Student: What is the target, and where does the binder sit?

Tutor: It is a MutT/nudix-family hydrolase from Burkholderiales. The site combines a hydrophobic patch with charged and polar residues around it.

Student: Here is the target sequence: MEPQPHPSTPVRRSMRLVLLNGRDELLLMKVALPDRTFWCTIGGGMDAGETPQQAARRELREETGLTDRDVVWGPPVWYGEHRLQRDGVLTLHQETFLLVRTVCTDVSTDRMTEQERQVVKSFKWWSLAALKKTREFVVPPSLVRHLEPLLAGAIPSHTLQIDLGNERRPA

And the starting minibinder, 63 residues long: MTEAEKELYRALEEAGKIGKNSIPNRMKALSDFLKRNEDNPDLPLLVYKGLTYIFDAPEEMRK

Folding the sequences together gives this model.
Amino acid sequence: MEPQPHPSTPVRRSMRLVLLNGRDELLLMKVALPDRTFWCTIGGGMDAGETPQQAARRELREETGLTDRDVVWGPPVWYGEHRLQRDGVLTLHQETFLLVRTVCTDVSTDRMTEQERQVVKSFKWWSLAALKKTREFVVPPSLVRHLEPLLAGAIPSHTLQIDLGNERRPA
Amino acid sequence: MTEAEKELYRALEEAGKIGKNSIPNRMKALSDFLKRNEDNPDLPLLVYKGLTYIFDAPEEMRK
Repeated sequence: MEPQPHPSTPVRRSMRLVLLNGRDELLLMKVALPDRTFWCTIGGGMDAGETPQQAARRELREETGLTDRDVVWGPPVWYGEHRLQRDGVLTLHQETFLLVRTVCTDVSTDRMTEQERQVVKSFKWWSLAALKKTREFVVPPSLVRHLEPLLAGAIPSHTLQIDLGNERRPA
Repeated sequence: MTEAEKELYRALEEAGKIGKNSIPNRMKALSDFLKRNEDNPDLPLLVYKGLTYIFDAPEEMRK
């Protein structure tokens, strides 16, 4: 394994949840802008001092109300990075996607943070077929490409490094 | 970095200087950016970067 480069850039680590129900549907959050909507995986940034597992459990509870007793925790299946610029400073964002399964179908927003409540409109369980058909924006753009083999039973033996973008929309 | 990406970050940076509530201002800026760039084939990635910018700032850059 090559040595890690020594980053001089600020880094943000996030835990995303590939949360699947008993029908192999993926839970996504709807984020609303004034004239359009997006769908993204649940999860978010790790707080200072958290382990990846602590962050994943906290995000699950905050966004869905589900706890450890409601889910079966699987492995980290995907890892991706993207870079942004803030005030002339490059920032690195590291996204880890954790496989999680549940038999529950109802989620609760009672514990959602006020910041999330301002922008998260709803939740939906998406089938793979629906994700392939939708013209709505789903982020990361590569989500469907990587979800399809996962649902066919090809769970990676090690976390797969994925490209978070550059997925072309069907013509 | 593409020109569209530079435009995105400038818009989000300027929106963060307005008033007290940077998240609503940045969400509006993102919406306006998407309208100006709706034909860009990389728009889903630009959306993802914009949402990441708004909600996932590194701790040392949060105020």

How do they meet?

Tutor: Binder helix 3 lies against target Phe38, His82, Leu84 and Phe137. Helix 2 covers the target's Leu33 to Arg36, and helix 1 reaches its Gln85 and Asp87. All structures and binding effects here are a model's plausible estimates, not measurements.

Student: Suppose we introduce E13Q+P24M+Y53D. What happens to binding?

Tutor: It is predicted to decrease. Gln13 hydrogen-bonds to target Asp87, Met24 reaches target Gln118 and Val119, and Asp53 forms a salt bridge with target Arg86. Binder Lys49, however, loses its hydrogen bond to the target's Arg83 backbone. These mostly favorable-looking contacts don't explain the decline.

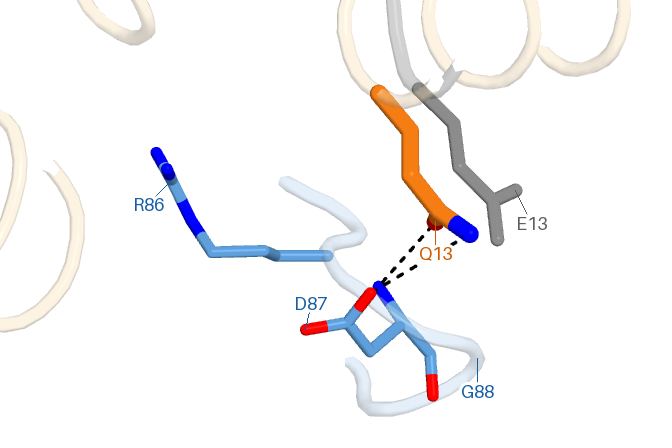
E13Q beside target Arg86 and Asp87, with the old side chain gray, the new one orange and target residues blue. Dashes in these pictures mark polar contacts in a single prediction; the discussion ignores those that don't recur across predictions.

Student: Does the S31T+Y48R mutant bind less or more avidly than the running best, still the starting design?

Tutor: Far less avidly, by prediction, and it cannot be placed reliably. Binder Ser31 originally hydrogen-bonds to target Asp35, while Tyr48 nestles among target His82, Val139, Pro140 and Leu164 and hydrogen-bonds to Glu95. Arginine probably suits that largely nonpolar pocket poorly, though neither replacement is tested alone.

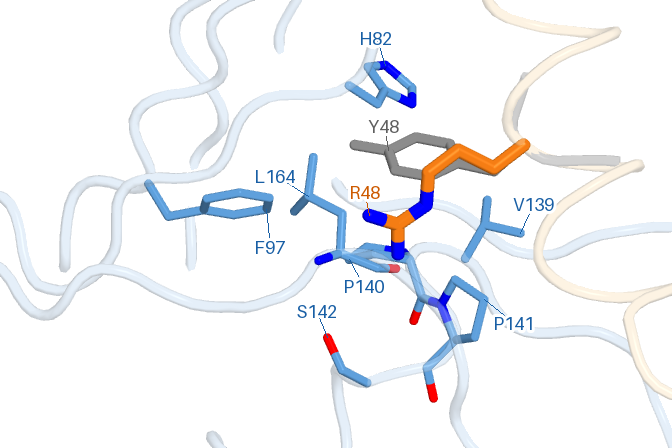
Y48R laid onto the earlier pose, near target His82, Val139 and Pro140.

Student: Does E13I+Y48W+A57S hurt binding?

Tutor: Yes, predicted binding falls sharply. Trp48 stays in the pocket but lacks the hydrogen bond to target Glu95 and the packing against Pro141 and Leu164, suggesting that an aromatic ring alone is insufficient. Ile13 only grazes target Asp87, and Ser57 is as peripheral as the alanine it replaces.

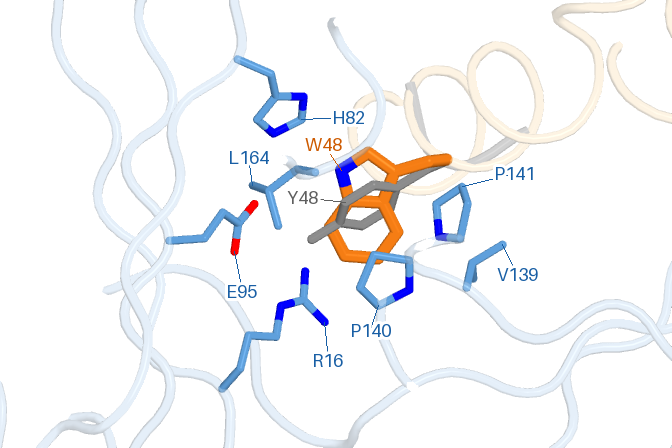
Y48W among target His82, Glu95 and Val139.

Student: What happens with I23Y+F55S?

Tutor: Modelled binding decreases. Tyr23 keeps the contact with target Gln115 and adds Val119, but Ser55 gives up phenylalanine's hold on that same valine. The added ring may not make up for the lost one.

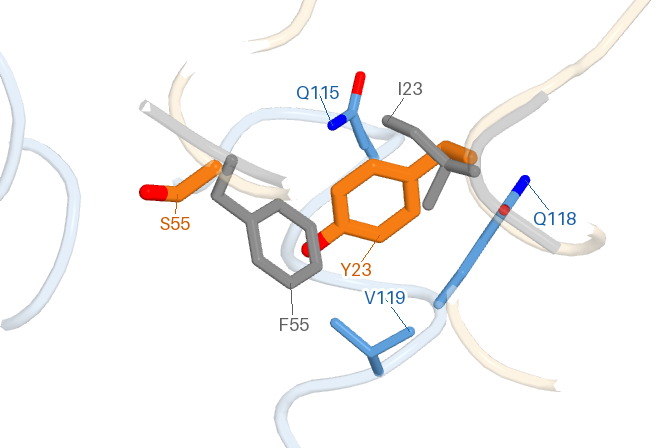
I23Y+F55S near target Gln115, Gln118 and Val119.

Student: Does L30Y+L43R bind less or more avidly?

Tutor: Much less avidly, the prediction says. Binder Leu30 and Leu43 originally rest on target Leu33 and Phe137, respectively. Extra bulk or charge could disrupt those hydrophobic contacts, but the mutant has no dependable placement to check.

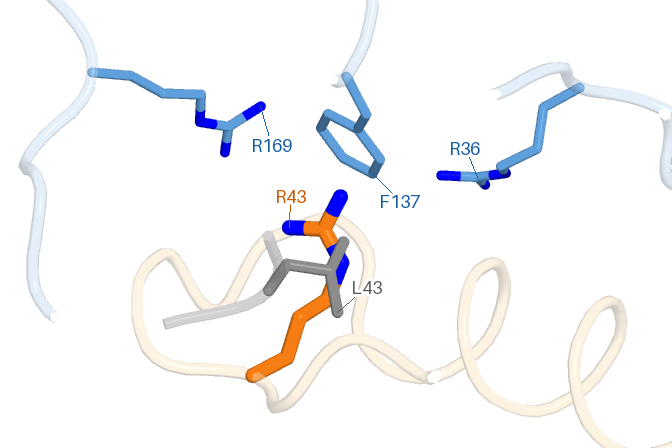
L43R laid onto the earlier pose, near target Arg36 and Phe137.

Student: Does E13D+L45A hurt binding?

Tutor: No, it is predicted to help, and becomes the running best. The shorter Asp13 remains near target Asp87's negative charge, but now hydrogen-bonds to its backbone and touches target Arg86. Ala45 keeps leucine's contact with target Gly165 using less bulk. Either replacement could be responsible.

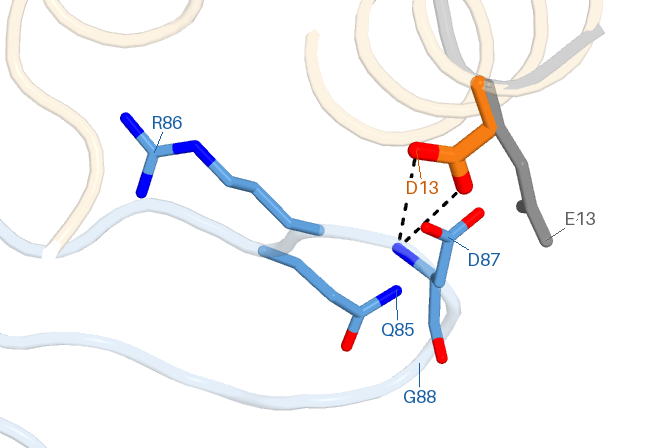
E13D beside target Arg86 and Asp87.

Student: Suppose we add P58V+E60D. What happens?

Tutor: Computed binding increases, and both carry forward. Near the end of helix 3, Pro58 touches target Arg12, whereas Val58 lies against target Gln115 and Glu116. Asp60 forms salt bridges with target Arg12 and Arg86, where Glu60 has no lasting partner. Removing proline may let this end settle differently, though the pair shares the credit.

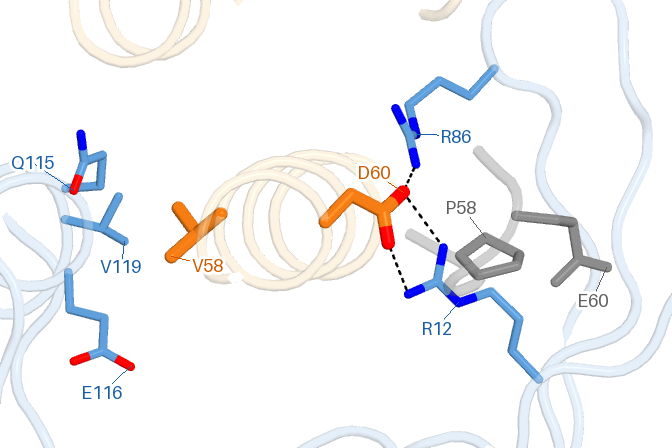
P58V+E60D with the old binder laid onto the new pose, near target Arg12, Arg86, Gln115 and Glu116.

Student: Is K35R+R62Y a less or more avid binder than the running best?

Tutor: About equally avid in the model, so it is not kept. Arg35 turns a simple contact with target Asp35 into a salt bridge. Tyr62 trades arginine's bridges to target Asp47 and Glu62 for a hydrogen bond to Gln115. Gains and losses may cancel.

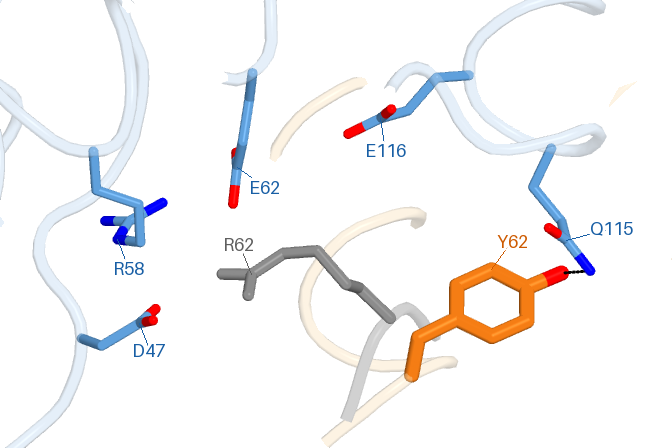
R62Y with target Asp47, Glu62 and Gln115.

Student: Does P44M+Y48D hurt?

Tutor: Yes, it badly hurts predicted binding. The binder adopts another pose: residue 44 leaves target Pro141 for Gln53 and Trp73, and residue 48 leaves its pocket for target Thr51 and Gln53. A small, charged aspartate presumably cannot stand in for tyrosine's ring, especially beside target Glu95.

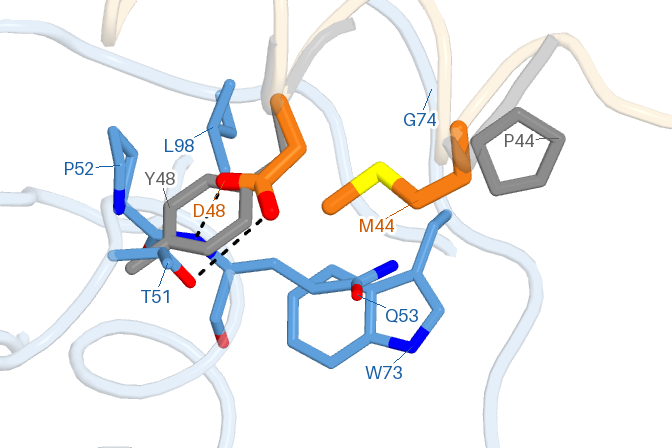
P44M+Y48D with the old binder laid onto the new pose, near target Thr51, Gln53 and Trp73.

Student: What does P24A+R26Y do to binding?

Tutor: It is expected to stay about level, and the running best stands. In helix 2, Ala24 loses proline's contact with target Gln118, while Tyr26 removes a positive charge near target Arg86. Neither new side chain engages the target consistently.

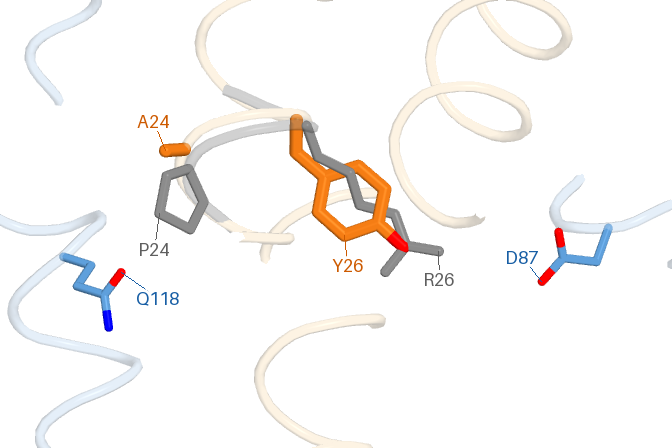
P24A+R26Y with target Asp87 and Gln118.

Student: Does Y9F+R26A+L43Y bind less or more avidly?

Tutor: More avidly, by prediction, making it the running best. Phe9 loses a hydrogen bond to the target's Arg83 backbone but still covers Leu84 and Gln85. Ala26 removes the like charge near target Arg86. Tyr43 hydrogen-bonds to target Arg36, which leucine only brushes, and rests on Phe137. Binder Glu38 also gains a salt bridge to that arginine. The individual contributions cannot be separated.

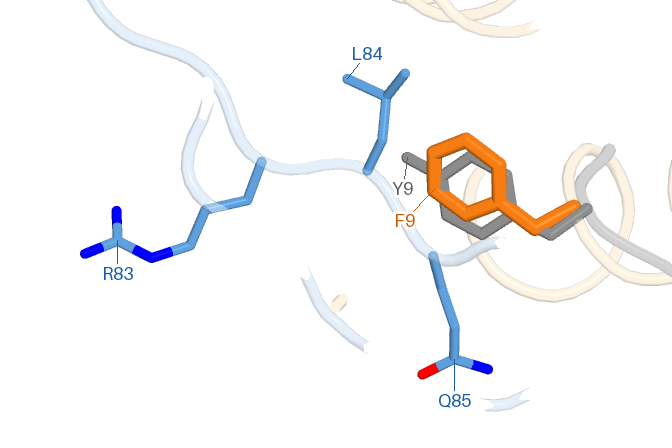
Y9F beside target Arg83, Leu84 and Gln85.

Student: Does D56E+R62S hurt binding?

Tutor: No, modelled binding is essentially unchanged, and neither is retained. The longer Glu56 keeps aspartate's links to target Arg12 and His93 and adds a salt bridge to Arg86. Ser62 forfeits the bridges to target Asp47 and Glu62, perhaps offsetting that gain.

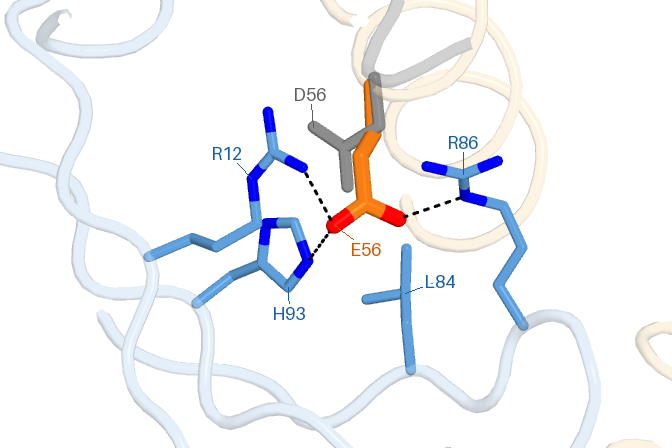
D56E among target Arg12, Arg86 and His93.

Student: And if we introduce N21Y+P44V?

Tutor: Predicted binding drops steeply, with no trustworthy arrangement of the complex. Binder Asn21 is a loop residue without a regular target partner, while Pro44 fits against target Phe137 and Pro141. Proline may shape the start of helix 3, but the loop replacement could also be at fault.

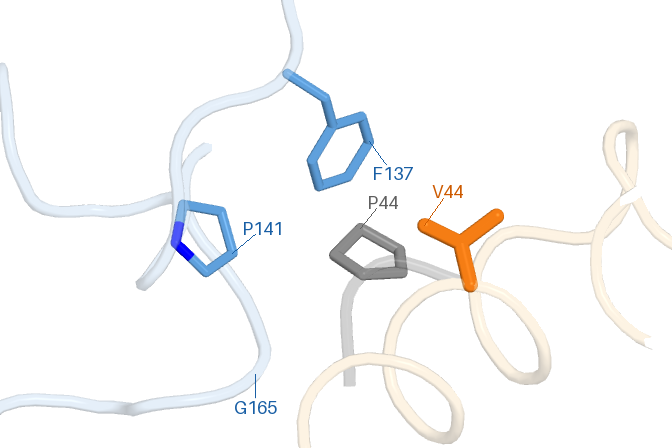
P44V laid onto the earlier pose, near target Phe137 and Pro141.

Student: Is D13E+L34M+E38R less or more avid?

Tutor: Less avid, as computed. Glu13 loses aspartate's hydrogen bond to the target's Asp87 backbone while staying near its charge. Arg38 cannot keep glutamate's salt bridge to target Arg36. Met34 touches target Arg36 and Phe38 just as leucine does, so the lost polar links seem the likelier cause.

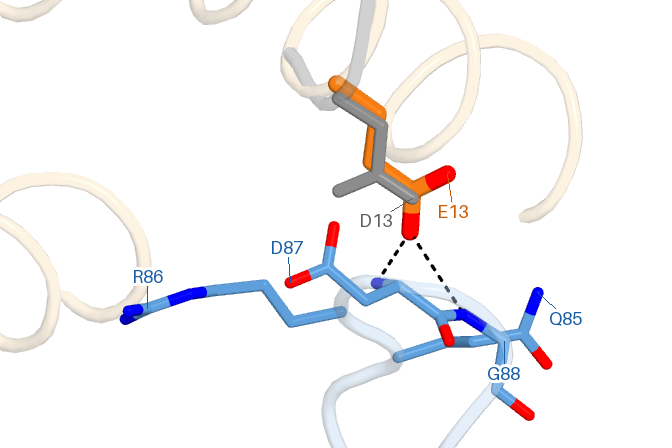
D13E beside target Arg86 and Asp87.

Student: Does I54V+V58R+E59T hurt binding?

Tutor: Yes, it is predicted to. The smaller Val54 nearly loses touch with target Val119. Arg58 gains a salt bridge to target Glu116, but Thr59 gives up the bridge to target Arg12 and the hydrogen bond to Gly45's backbone. Binder Asp60 loses its Arg12 bridge too, so a looser grip on that arginine may matter.

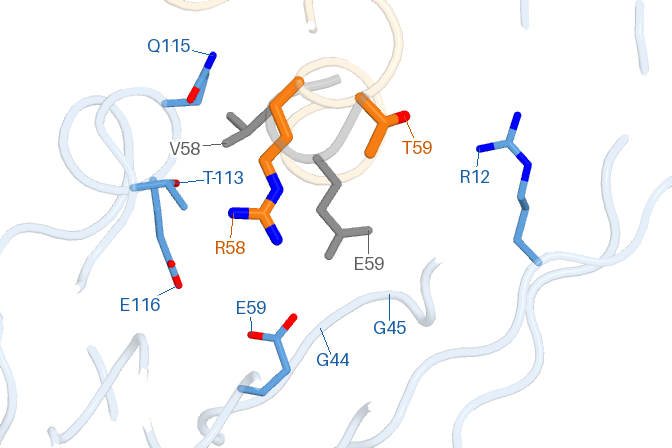
V58R+E59T near target Arg12, Gly45 and Glu116.

Student: What happens to binding with P24T+E59K?

Tutor: It stays roughly put in the prediction, so the running best remains. Thr24 makes less contact with target Gln118 than proline does. Lys59 keeps the hydrogen bond to target Gly45 and switches its salt bridge from target Arg12 to Asp47. Apparently either charge can find a partner here.

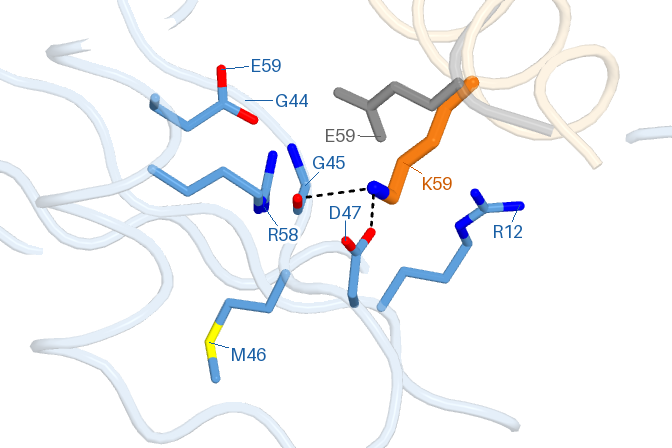
E59K near target Arg12, Gly45 and Asp47.

Student: Does I23T+E38R+R62V bind less or more avidly?

Tutor: About equally avidly, by prediction, and it is not adopted. Thr23 rests on target Gln118, which isoleucine only skims. Arg38 replaces attraction to target Arg36 with a like charge, and Val62 exchanges its predecessor's salt bridges for contact with target Thr113. Those bridges seem dispensable, at least in this combination.

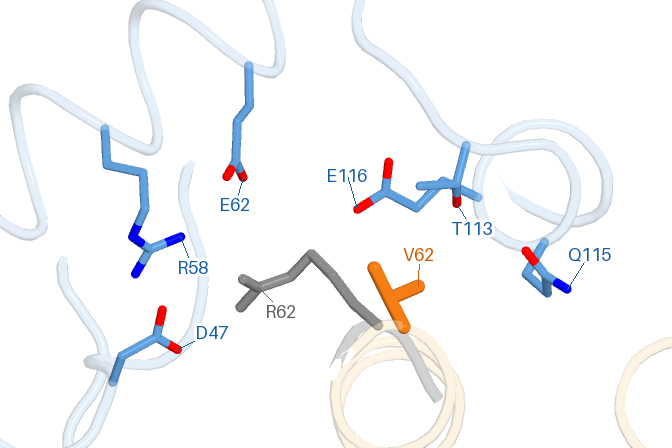
R62V with target Asp47, Glu62 and Thr113.

Student: Which design is best overall?

Tutor: The one carrying Y9F+E13D+R26A+L43Y+L45A+P58V+E60D. Its predicted binding is far better than the start's, and its interface is modelled with confidence. Its sequence is: MTEAEKELFRALDEAGKIGKNSIPNAMKALSDFLKRNEDNPDYPALVYKGLTYIFDAVEDMRK

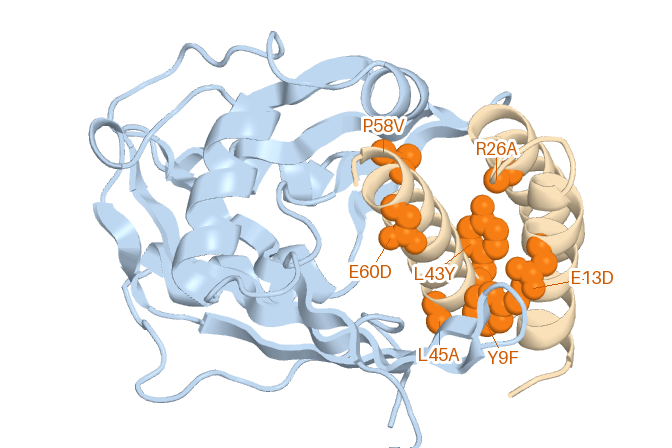
The final complex, with the target pale blue, the binder pale orange and side chains that differ from the start as orange spheres.

Student: So what does this target want from a binder?

Tutor: The predictions favor a hydrophobic core on helix 3, although grouped replacements make each assignment an inference. Binder Tyr48 fills the pocket by target His82 and Val139 while hydrogen-bonding to Glu95. Binder Tyr43 and Pro44 cover target Phe137, Ile54 and Phe55 meet target Val119, and a small Ala45 suffices against target Gly165. Helix 2 adds Leu30 against target Leu33.

Around that core, they favor a short aspartate at binder position 13, valine at 58, and acidic side chains at 56 and 60 facing target Arg12 and Arg86. Binder position 59 accepts either charge, and 62 tolerates varied side chains. They argue against replacing Tyr48 or Pro44, shrinking Ile54 or Phe55, or combining extra bulk at 30 with positive charge at 43. An added salt bridge alone is no assurance of stronger predicted binding.